Side-chain changes in a nanobody against a purine NTP pyrophosphatase

The target is a non-canonical purine NTP pyrophosphatase from the bacterial candidate phyla: MVHHLKIIFTTTNKNKIKSAESVLNRYGIDVIGEEVEVDEIQSDSPEEIILDKVKKCYKKIKKPLIAMDSGLFIESLGGFPGVYTKYILKTIGEDGLLKLTKNIKPCKAYVQRTIGYTDGKEFKIFSSRGYGEIIQEKRGTNGINYDLVFYLPDKKKTLAELSNEEQIKVWGDAWNQLSIWLIKKGK

The starting binder is a nanobody (VHH): QVQLQESGGGLVQPGGSLRLSCAASGFTLRSALNYWVRQAPEKGLEWVSTITPGDGSTYYKESVKGRFTVSRDNAKNTLYLQMNSLKPEDAAQYYCATIFKDSKGDVLEYRGQGTQVTVSS

The predicted pose of the binder on its target:
């Protein structure tokens, strides 16, 4: 029997919603986008930021909800750009990241997806990481921004050289963790 | 014209302190990515610290955490690196650097001529 659950995702960003739907829909969970504007704390910890964000969003809408952030973390740069990845890409792009990292070899990095949930009583965080390196050559056509330069040594390809299904595996199972937890909770 | 002008280097004993300054003109530091790199003789460039555009979150190389502080005075358009508890390993030419997008949309990198930090026993 298919369970039909609904969850509010505090964004109107269509790419984020599609990313969530690509996994959650398989578990019978519908995603409802609802933008909630909140001030984000300053922290290098994506977990602290997402936890604070869901707390503030819940105060405004008083309904169960999730939030998600993703980012690129360059280990030799103390995790920069990290939680600022979107802002840095808008300001200097992947070309700026390449200029910044040109003398770092190997330029070890990871991508992380961090999801927060709350219903006002319970708070949960789900995260997953994909490890790789920033290389100085843009490769591939299935992606944008740092997807073109985030290289996976074990696959000898960038994210943008991978299929959609292979990319999902690189980012890990944060959406699956949330989905399984939501199904158990709803029973 | 875009310029970065470093100052504040010099000779100090181990355990001493220096404050480097980097005065910027021709663009606004607050809207750019600002960072410090250093180069010891016969070595490559080594990243030291970054301060982000806007609100100014800071990142540090592990070996300098707790000893170095990067900061930005937006009113003076100047980047600083406060260096405390200096070690011989910190001796290098220090460069301030910036990456920003100009009015035409081009991503540009500028680096000053550097200032020398010498740590001698």
């Amino acid at each position: 029997m298919v369970h039909h659950l609904k969850i509010i995702f505090t964004t109107t960003n269509k790419n984020k919603i599609k990313s969530a739907e690509s996994v959650l829909n398989r578990y019978g969970i519908d995603v409802i986008g609802e933008e909630v504007e909140v001030d984000e704390i300053q922290s290098d910890s994506p977990e602290e930021i997402i936890l604070d964000k869901v707390k503030k969003c819940y105060k405004k809408i008083k309904k169960p909800l999730i939030a998600m952030d993703s980012g690129l973390f360059i280990e030799s740069l103390g995790g920069f750009p990290g939680v600022y990845t979107k802002y840095i890409l808008k300001t200097i792009g992947e070309d700026g990241l390449l200029k910044l990292t040109k003398n770092i070899k190997p330029c070890k990095a990871y991508v992380q997806r961090t999801i927060g949930y709350t219903d006002g009583k319970e708070f949960k965080i789900f995260s997953s990481r994909g490890y790789g390196e920033i290389i100085q050559e843009k490769r591939g056509t299935n992606g944008i921004n740092y997807d073109l330069v985030f290289y996976l040594p074990d696959k000898k390809k960038t994210l943008a050289e991978l299929s959609n299904e292979e990319q999902i595996k690189v980012w890990g199972d944060a959406w699956n963790q949330l989905s399984i937890w939501l199904i158990k909770k709803g029973k | 014209q875009v310029q970065l002008q470093e100052s504040g280097g010099g000779l100090v004993q181990p355990g001493g302190s220096l404050r480097l300054s980097c005065a910027a003109s021709g663009f606004t530091l607050r809207s750019a990515l600002n960072y410090w790199v250093r180069q010891a003789p016969e070595k490559g460039l080594e990243w030291v610290s970054t301060i982000t555009p806007g609100d100014g979150s800071t990142y540090y190389k592990e070996s300098v955490k707790g000893r170095f502080t990067v900061s930005r005075d937006n009113a003076k358009n100047t980047l600083y690196l406060q260096m405390n508890s200096l070690k011989p390993e910190d001796a290098a030419q220090y460069y301030c650097a910036t990456i920003f997008k100009d009015s035409k949309g081009d991503v540009l990198e500028y680096r000053g001529q550097g200032t020398q930090v010498t740590v001698s026993s």

The site centres on target Phe80, in a loop, and on helical residues from Tyr87 to Lys102. The binder's CDR2 loop meets target Gln42, Phe80, Tyr84 and Tyr87, CDR1 touches Phe80, Ile92 and Leu100, and CDR3 reaches Ile92, Lys99, Leu100 and Lys102. Residues are numbered sequentially along each chain, without an antibody scheme.

All structures and binding outcomes here are computed predictions, and none comes from an experiment. Each mutant is made from the best design so far, called the parent, and compared with it. Mutations are always in the binder.

1. What happens with glycine 54 to asparagine, serine 57 to asparagine and valine 107 to alanine? Gly54 grazes target Tyr87, Ser57 hydrogen-bonds to target Gln42 and Tyr84, and Val107 rests against target Lys99. Predicted binding is greatly improved, and this mutant becomes the parent. Asn54 hydrogen-bonds to Tyr87, Asn57 keeps the serine's partners, Ala107 meets target Asp95, and binder Lys101 gains contact with target Ile92. The added hydrogen bond and a closer CDR3 fit may both help, but their effects cannot be separated.

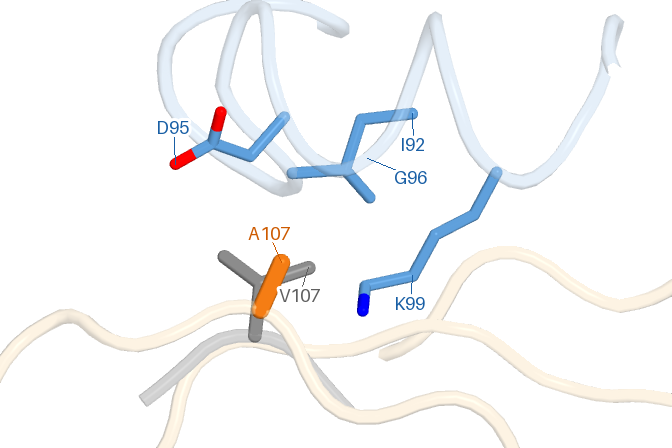
Valine 107 to alanine, with the old side chain gray, the new one orange, and target Ile92, Asp95, Gly96 and Lys99 blue. The close-ups each come from a single predicted structure, whose polar contacts are dashed; the description keeps to bonds found in a majority of the models.

2. What does phenylalanine 100 to glutamate do? In the parent, this CDR3 ring only brushes target Thr91. Predicted affinity is much lower, and the binder has no reliable placement on the target. So faint a contact does not explain the loss; the ring may instead support the shape of CDR3.

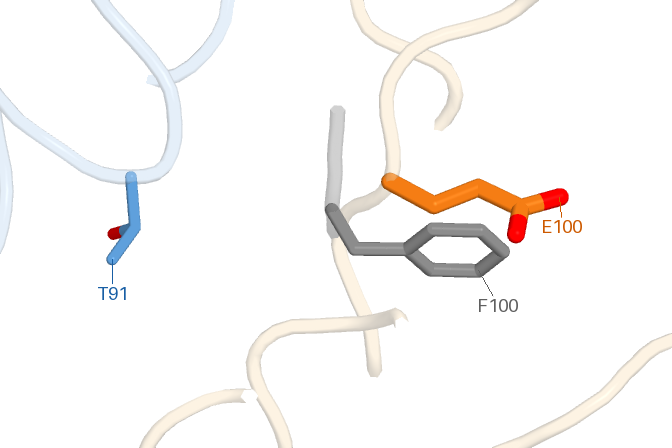
Phenylalanine 100 to glutamate, beside target Thr91.

3. How do phenylalanine 100 to leucine, alanine 107 to leucine and glutamate 109 to aspartate fare together? Phe100 grazes target Thr91, Ala107 touches target Asp95, and Glu109 lies against target Lys99 while forming a salt bridge with Lys102. The mutant comes out far behind in the prediction, with its position uncertain. The shorter aspartate might miss the salt bridge, or Leu107 might crowd the helix, though any of the three could be responsible.

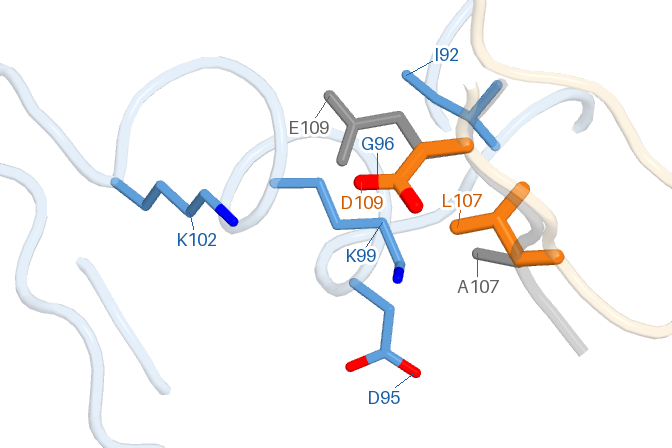
Alanine 107 to leucine and glutamate 109 to aspartate, with target Asp95, Lys99 and Lys102.

4. What follows from lysine 101 to leucine? This CDR3 lysine lies against target Thr91 and Ile92. The mutation is predicted to be strongly deleterious, and no dependable complex emerges. Leucine offers hydrocarbon surface but is shorter, branched and uncharged, which suggests that lysine's reach or charge matters.

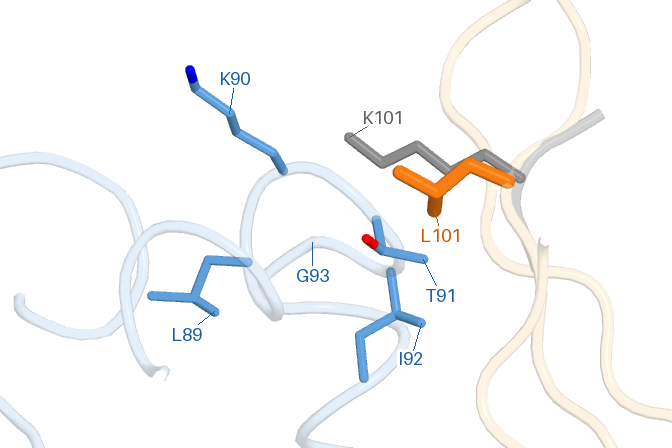
Lysine 101 to leucine, overlaid on the parent's pose near target Thr91 and Ile92.

5. What is the effect of alanine 107 to arginine? The parent's methyl group sits against target Asp95. Predicted binding is sharply reduced, and the new contacts cannot be read reliably. Although arginine could in principle pair with aspartate, there is probably too little room for it against this helix.

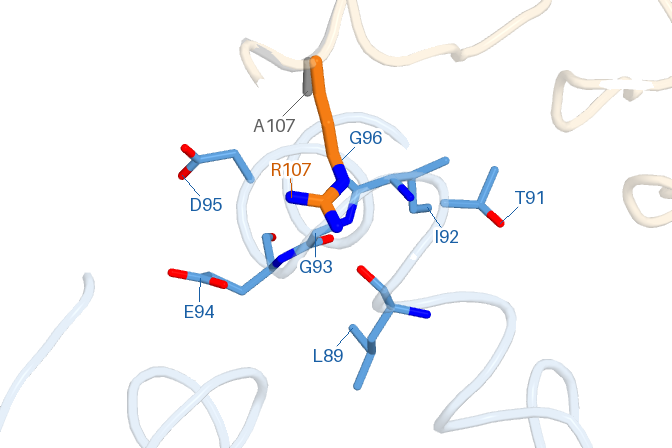
Alanine 107 to arginine, placed on the parent's pose by target Glu94, Asp95 and Gly96.

6. How does aspartate 55 to isoleucine compare? Asp55, in CDR2, makes only glancing contact with target Gln42. Predicted affinity is higher, and the mutation is carried forward. Ile55 now packs against Gln42. A nonpolar side chain probably settles here more easily than a carboxylate, which is costly to strip of water.

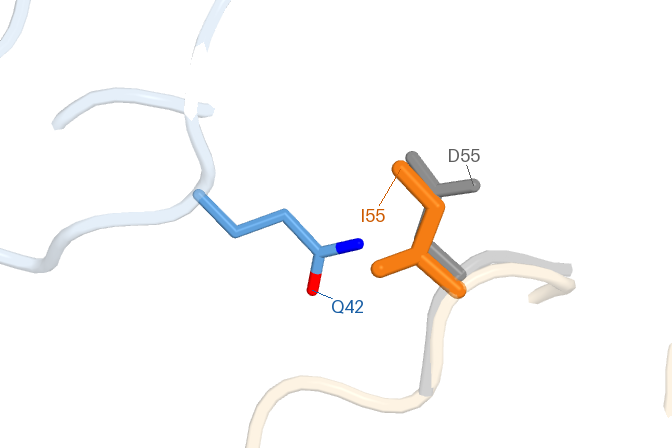
Aspartate 55 to isoleucine, next to target Gln42.

7. What comes of leucine 33 to tryptophan, tyrosine 35 to phenylalanine and isoleucine 99 to phenylalanine? Leu33 touches target Phe80 and Ile92, Tyr35 meets target Leu100, and Ile99 nestles among target Ile92, Gly96, Lys99 and Leu100. The prediction puts this mutant far behind, without a settled binding mode. Larger rings at 33 and 99 may overfill the hydrophobic centre, but the lost hydroxyl at 35 could also matter.

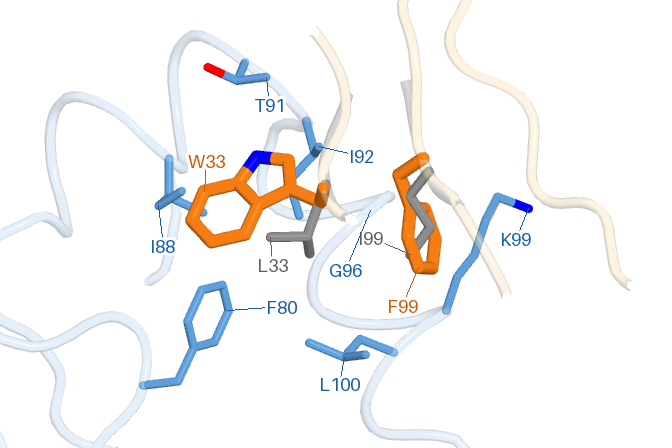
Isoleucine 99 to phenylalanine and leucine 33 to tryptophan, overlaid on the parent's pose with target Phe80, Ile92 and Leu100.

8. What about isoleucine 55 to threonine, isoleucine 99 to leucine and lysine 101 to glutamine? Ile55 contacts target Gln42, Ile99 the target's helical patch around Gly96, and Lys101 target Thr91 and Ile92. Predicted binding is greatly reduced, and the docking is unreliable. Less nonpolar surface, altered branching and a lost charge are all plausible causes.

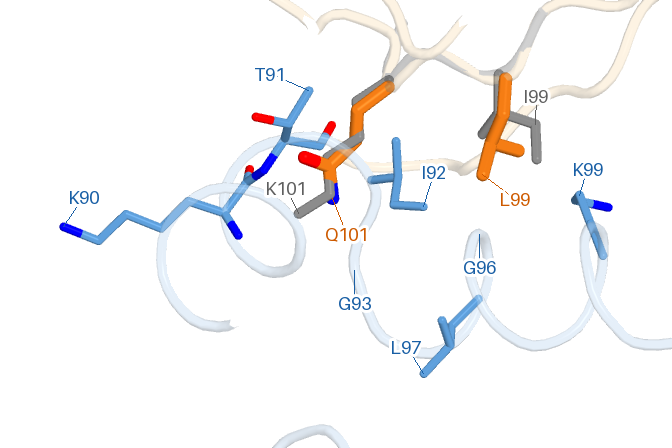
Isoleucine 99 to leucine and lysine 101 to glutamine, set on the parent's pose near target Thr91, Ile92, Gly96 and Lys99.

9. How does lysine 101 to methionine fare? The lysine runs alongside target Thr91 and Ile92. The mutant has much lower predicted affinity and no well-defined position on the target. Methionine is also long, flexible and unbranched, so the missing amino group is the likelier cause.

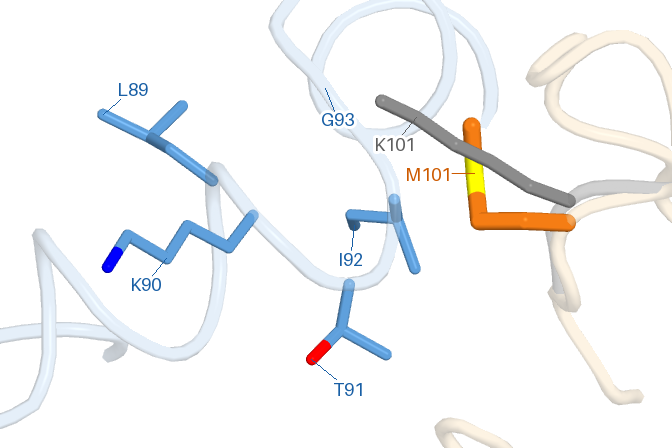
Lysine 101 to methionine, superimposed on the parent's pose beside target Thr91 and Ile92.

10. What results from lysine 101 to phenylalanine, serine 103 to aspartate and leucine 108 to arginine? Lys101 touches target Thr91 and Ile92, Ser103 has no consistent target partner, and Leu108 skims target Lys99. Together they are predicted to be highly deleterious, leaving the interface unresolved. Given the earlier mutants, losing Lys101 may be enough, although the two new charges could contribute.

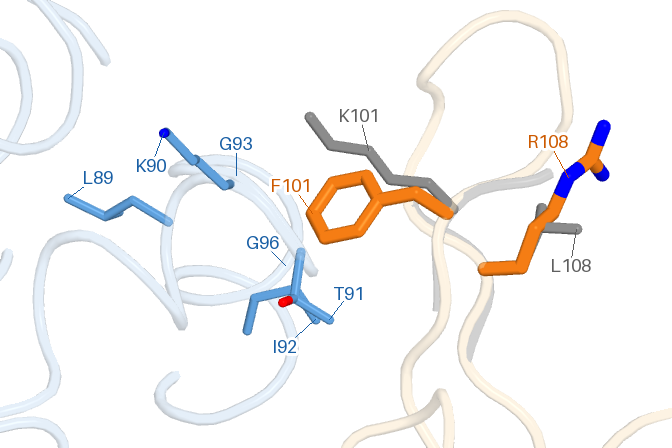
Lysine 101 to phenylalanine and leucine 108 to arginine, laid over the parent's pose with target Thr91, Ile92 and Gly96.

11. Where does lysine 101 to histidine leave the design? The lysine's partners are again target Thr91 and Ile92. This mutant falls far behind in the prediction and cannot be placed with confidence. Histidine is polar but shorter and mostly neutral, so polarity alone seems insufficient. Lysine's charged tip might suit the backbone carbonyls at the end of this target helix, though the modelled contacts show only packing.

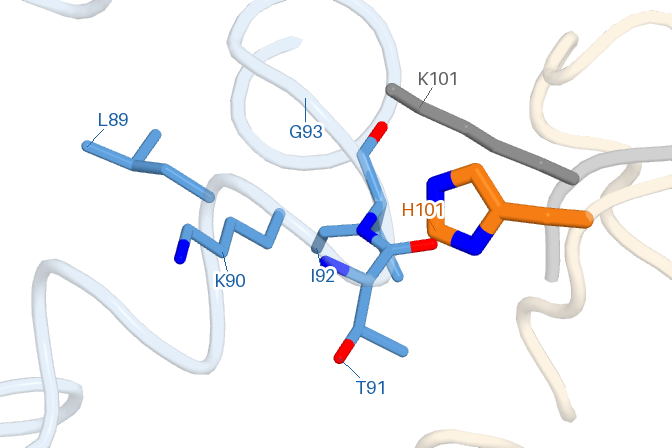
Lysine 101 to histidine, overlaid on the parent's pose along target Leu89 to Gly93.

12. What does alanine 107 to lysine do? In the current parent, Ala107 touches both target Asp95 and Lys99. Predicted affinity is far lower, with no trustworthy arrangement of the two chains. As with arginine, bulk is a likely problem, and repulsion from target Lys99 may add to it.

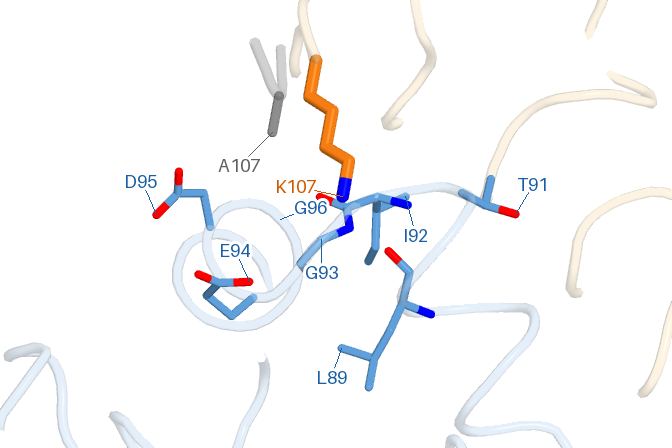
Alanine 107 to lysine, placed on the parent's pose near target Glu94, Asp95 and Gly96.

13. What happens with tyrosine 35 to phenylalanine on its own? This CDR1 tyrosine leans on target Leu100. Predicted binding is severely reduced, and the binder's placement becomes uncertain. Only a hydroxyl is removed, and the packing contact does not explain its importance; it may help organize the binder's own surface. This mutation alone could account for the outcome of mutant 7.

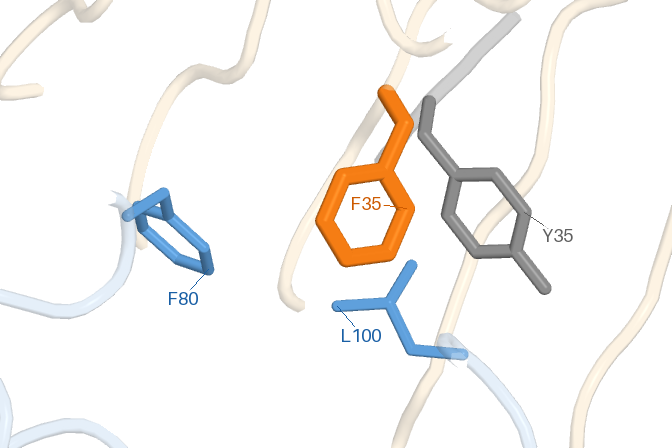
Tyrosine 35 to phenylalanine, with target Phe80 and Leu100.

14. How do threonine 50 to tyrosine, proline 53 to glutamate and tyrosine 59 to asparagine act together? Thr50 contacts target Phe80, and Pro53 meets target Tyr87 and Thr91. Tyr59 covers target Gly79 and Phe80 and hydrogen-bonds to the backbone of Pro81. The combination is predicted to be strongly deleterious and yields no convincing complex. Crowding at 50, a looser loop at 53 or the lost ring at 59 could each disturb the fit of CDR2.

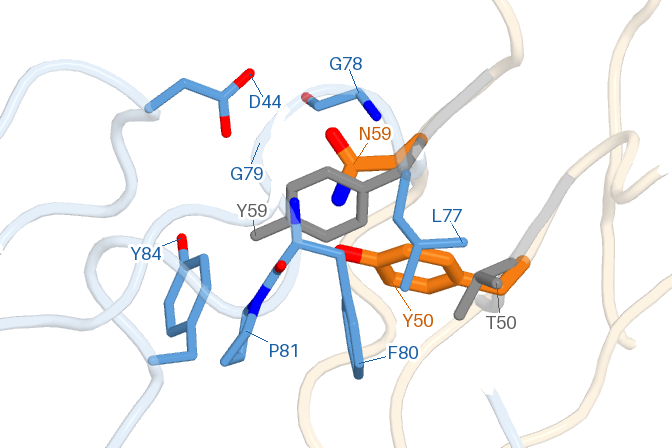
Tyrosine 59 to asparagine and threonine 50 to tyrosine, set on the parent's pose by target Gly79, Phe80 and Pro81.

15. What is the effect of arginine 30 to serine, asparagine 57 to serine and lysine 101 to phenylalanine? Arg30 makes no lasting contact with the target, Asn57 packs against and hydrogen-bonds to target Tyr84, and Lys101 meets target Thr91 and Ile92. Predicted affinity is much lower, and the geometry is too uncertain to interpret. Replacement of Lys101 is the leading suspect, though it is not isolated here.

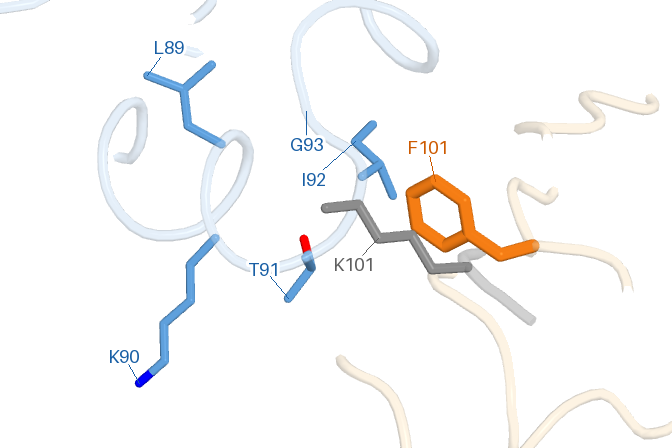
Lysine 101 to phenylalanine, near target Lys90, Thr91 and Ile92.

16. What follows from asparagine 57 to isoleucine? Asn57 lies against target Tyr84 and shares a hydrogen bond with it. The mutant comes out ahead in the prediction and becomes the parent. Ile57 keeps the packing without the hydrogen bond, while binder Ile55 shifts from target Gln42 to Tyr84. Nonpolar cover for this ring appears to be worth more than the polar contact it replaces.

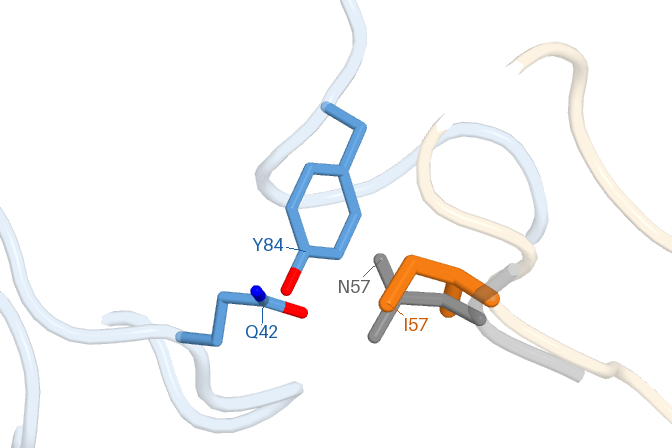
Asparagine 57 to isoleucine, with target Gln42 and Tyr84.

17. How does isoleucine 55 to phenylalanine compare? Ile55 now rests on target Tyr84. Predicted binding is essentially unchanged, so the parent keeps its isoleucine. Phe55 contacts target Gln42 instead, apparently trading one packing contact for another of similar value.

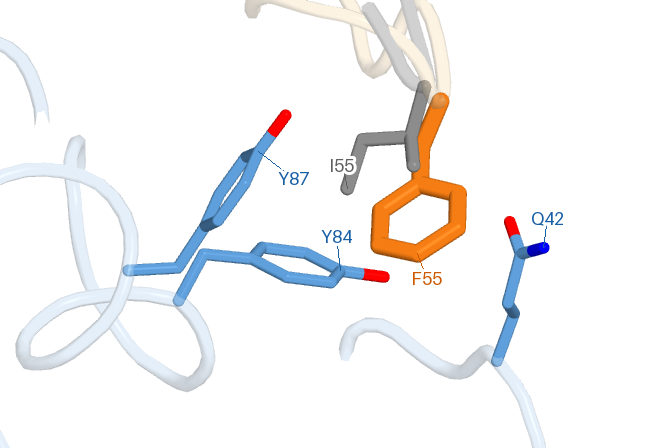
Isoleucine 55 to phenylalanine, with target Gln42, Tyr84 and Tyr87.

18. What comes of threonine 52 to arginine? This CDR2 threonine is tucked against target Phe80 and Ile88. Predicted binding is greatly reduced, with no credible bound arrangement, and the parent is retained. A long, charged side chain probably cannot fit against this hydrophobic patch.

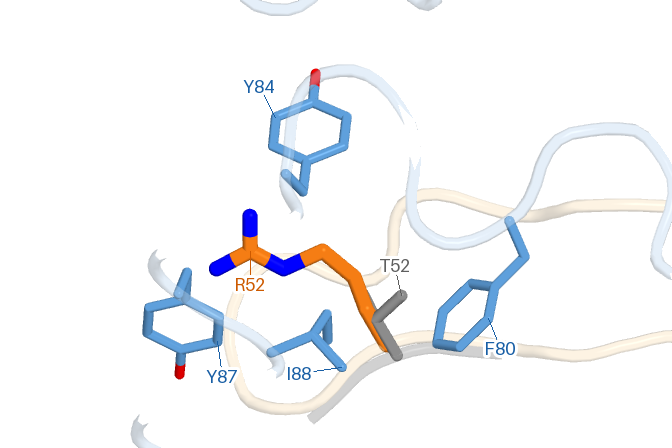
Threonine 52 to arginine, among target Phe80, Tyr84, Tyr87 and Ile88.

The best design overall is mutant 16, with a confidently modelled interface and much higher predicted affinity than the start. It carries glycine 54 to asparagine, aspartate 55 to isoleucine, serine 57 to isoleucine and valine 107 to alanine.

Its sequence is: QVQLQESGGGLVQPGGSLRLSCAASGFTLRSALNYWVRQAPEKGLEWVSTITPNIGITYYKESVKGRFTVSRDNAKNTLYLQMNSLKPEDAAQYYCATIFKDSKGDALEYRGQGTQVTVSS

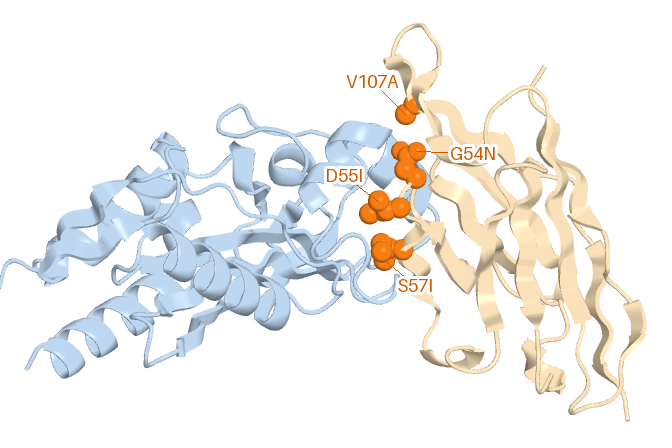
The whole final complex, with the target pale blue, the binder pale orange and side chains that differ from the start as orange spheres.

Against this target, the predictions favor a closely fitted, largely nonpolar centre. Binder Leu33, Thr50, Thr52 and Tyr59 surround target Phe80, binder Tyr35 and Ile99 meet target Leu100, and framework Trp47 covers target Ser76 and Leu77. Single mutations support keeping Tyr35 with its hydroxyl and the compact Thr52. The case for the others rests on contacts or combined mutations.

In CDR2, the predictions favor hydrophobic side chains at binder positions 55 and 57, near target Tyr84, with isoleucine or phenylalanine serving about equally at 55. The best design also has a hydrogen bond from Asn54 to target Tyr87 and a salt bridge from Glu109 to target Lys102, neither tested alone.

In CDR3, they favor Phe100, lysine at 101 against target Thr91 and Ile92, and a small residue at 107 beside target Asp95. The binder changes they weigh against most clearly are replacing Lys101, removing the hydroxyl of Tyr35, and introducing arginine at 52, glutamate at 100 or a long basic side chain at 107.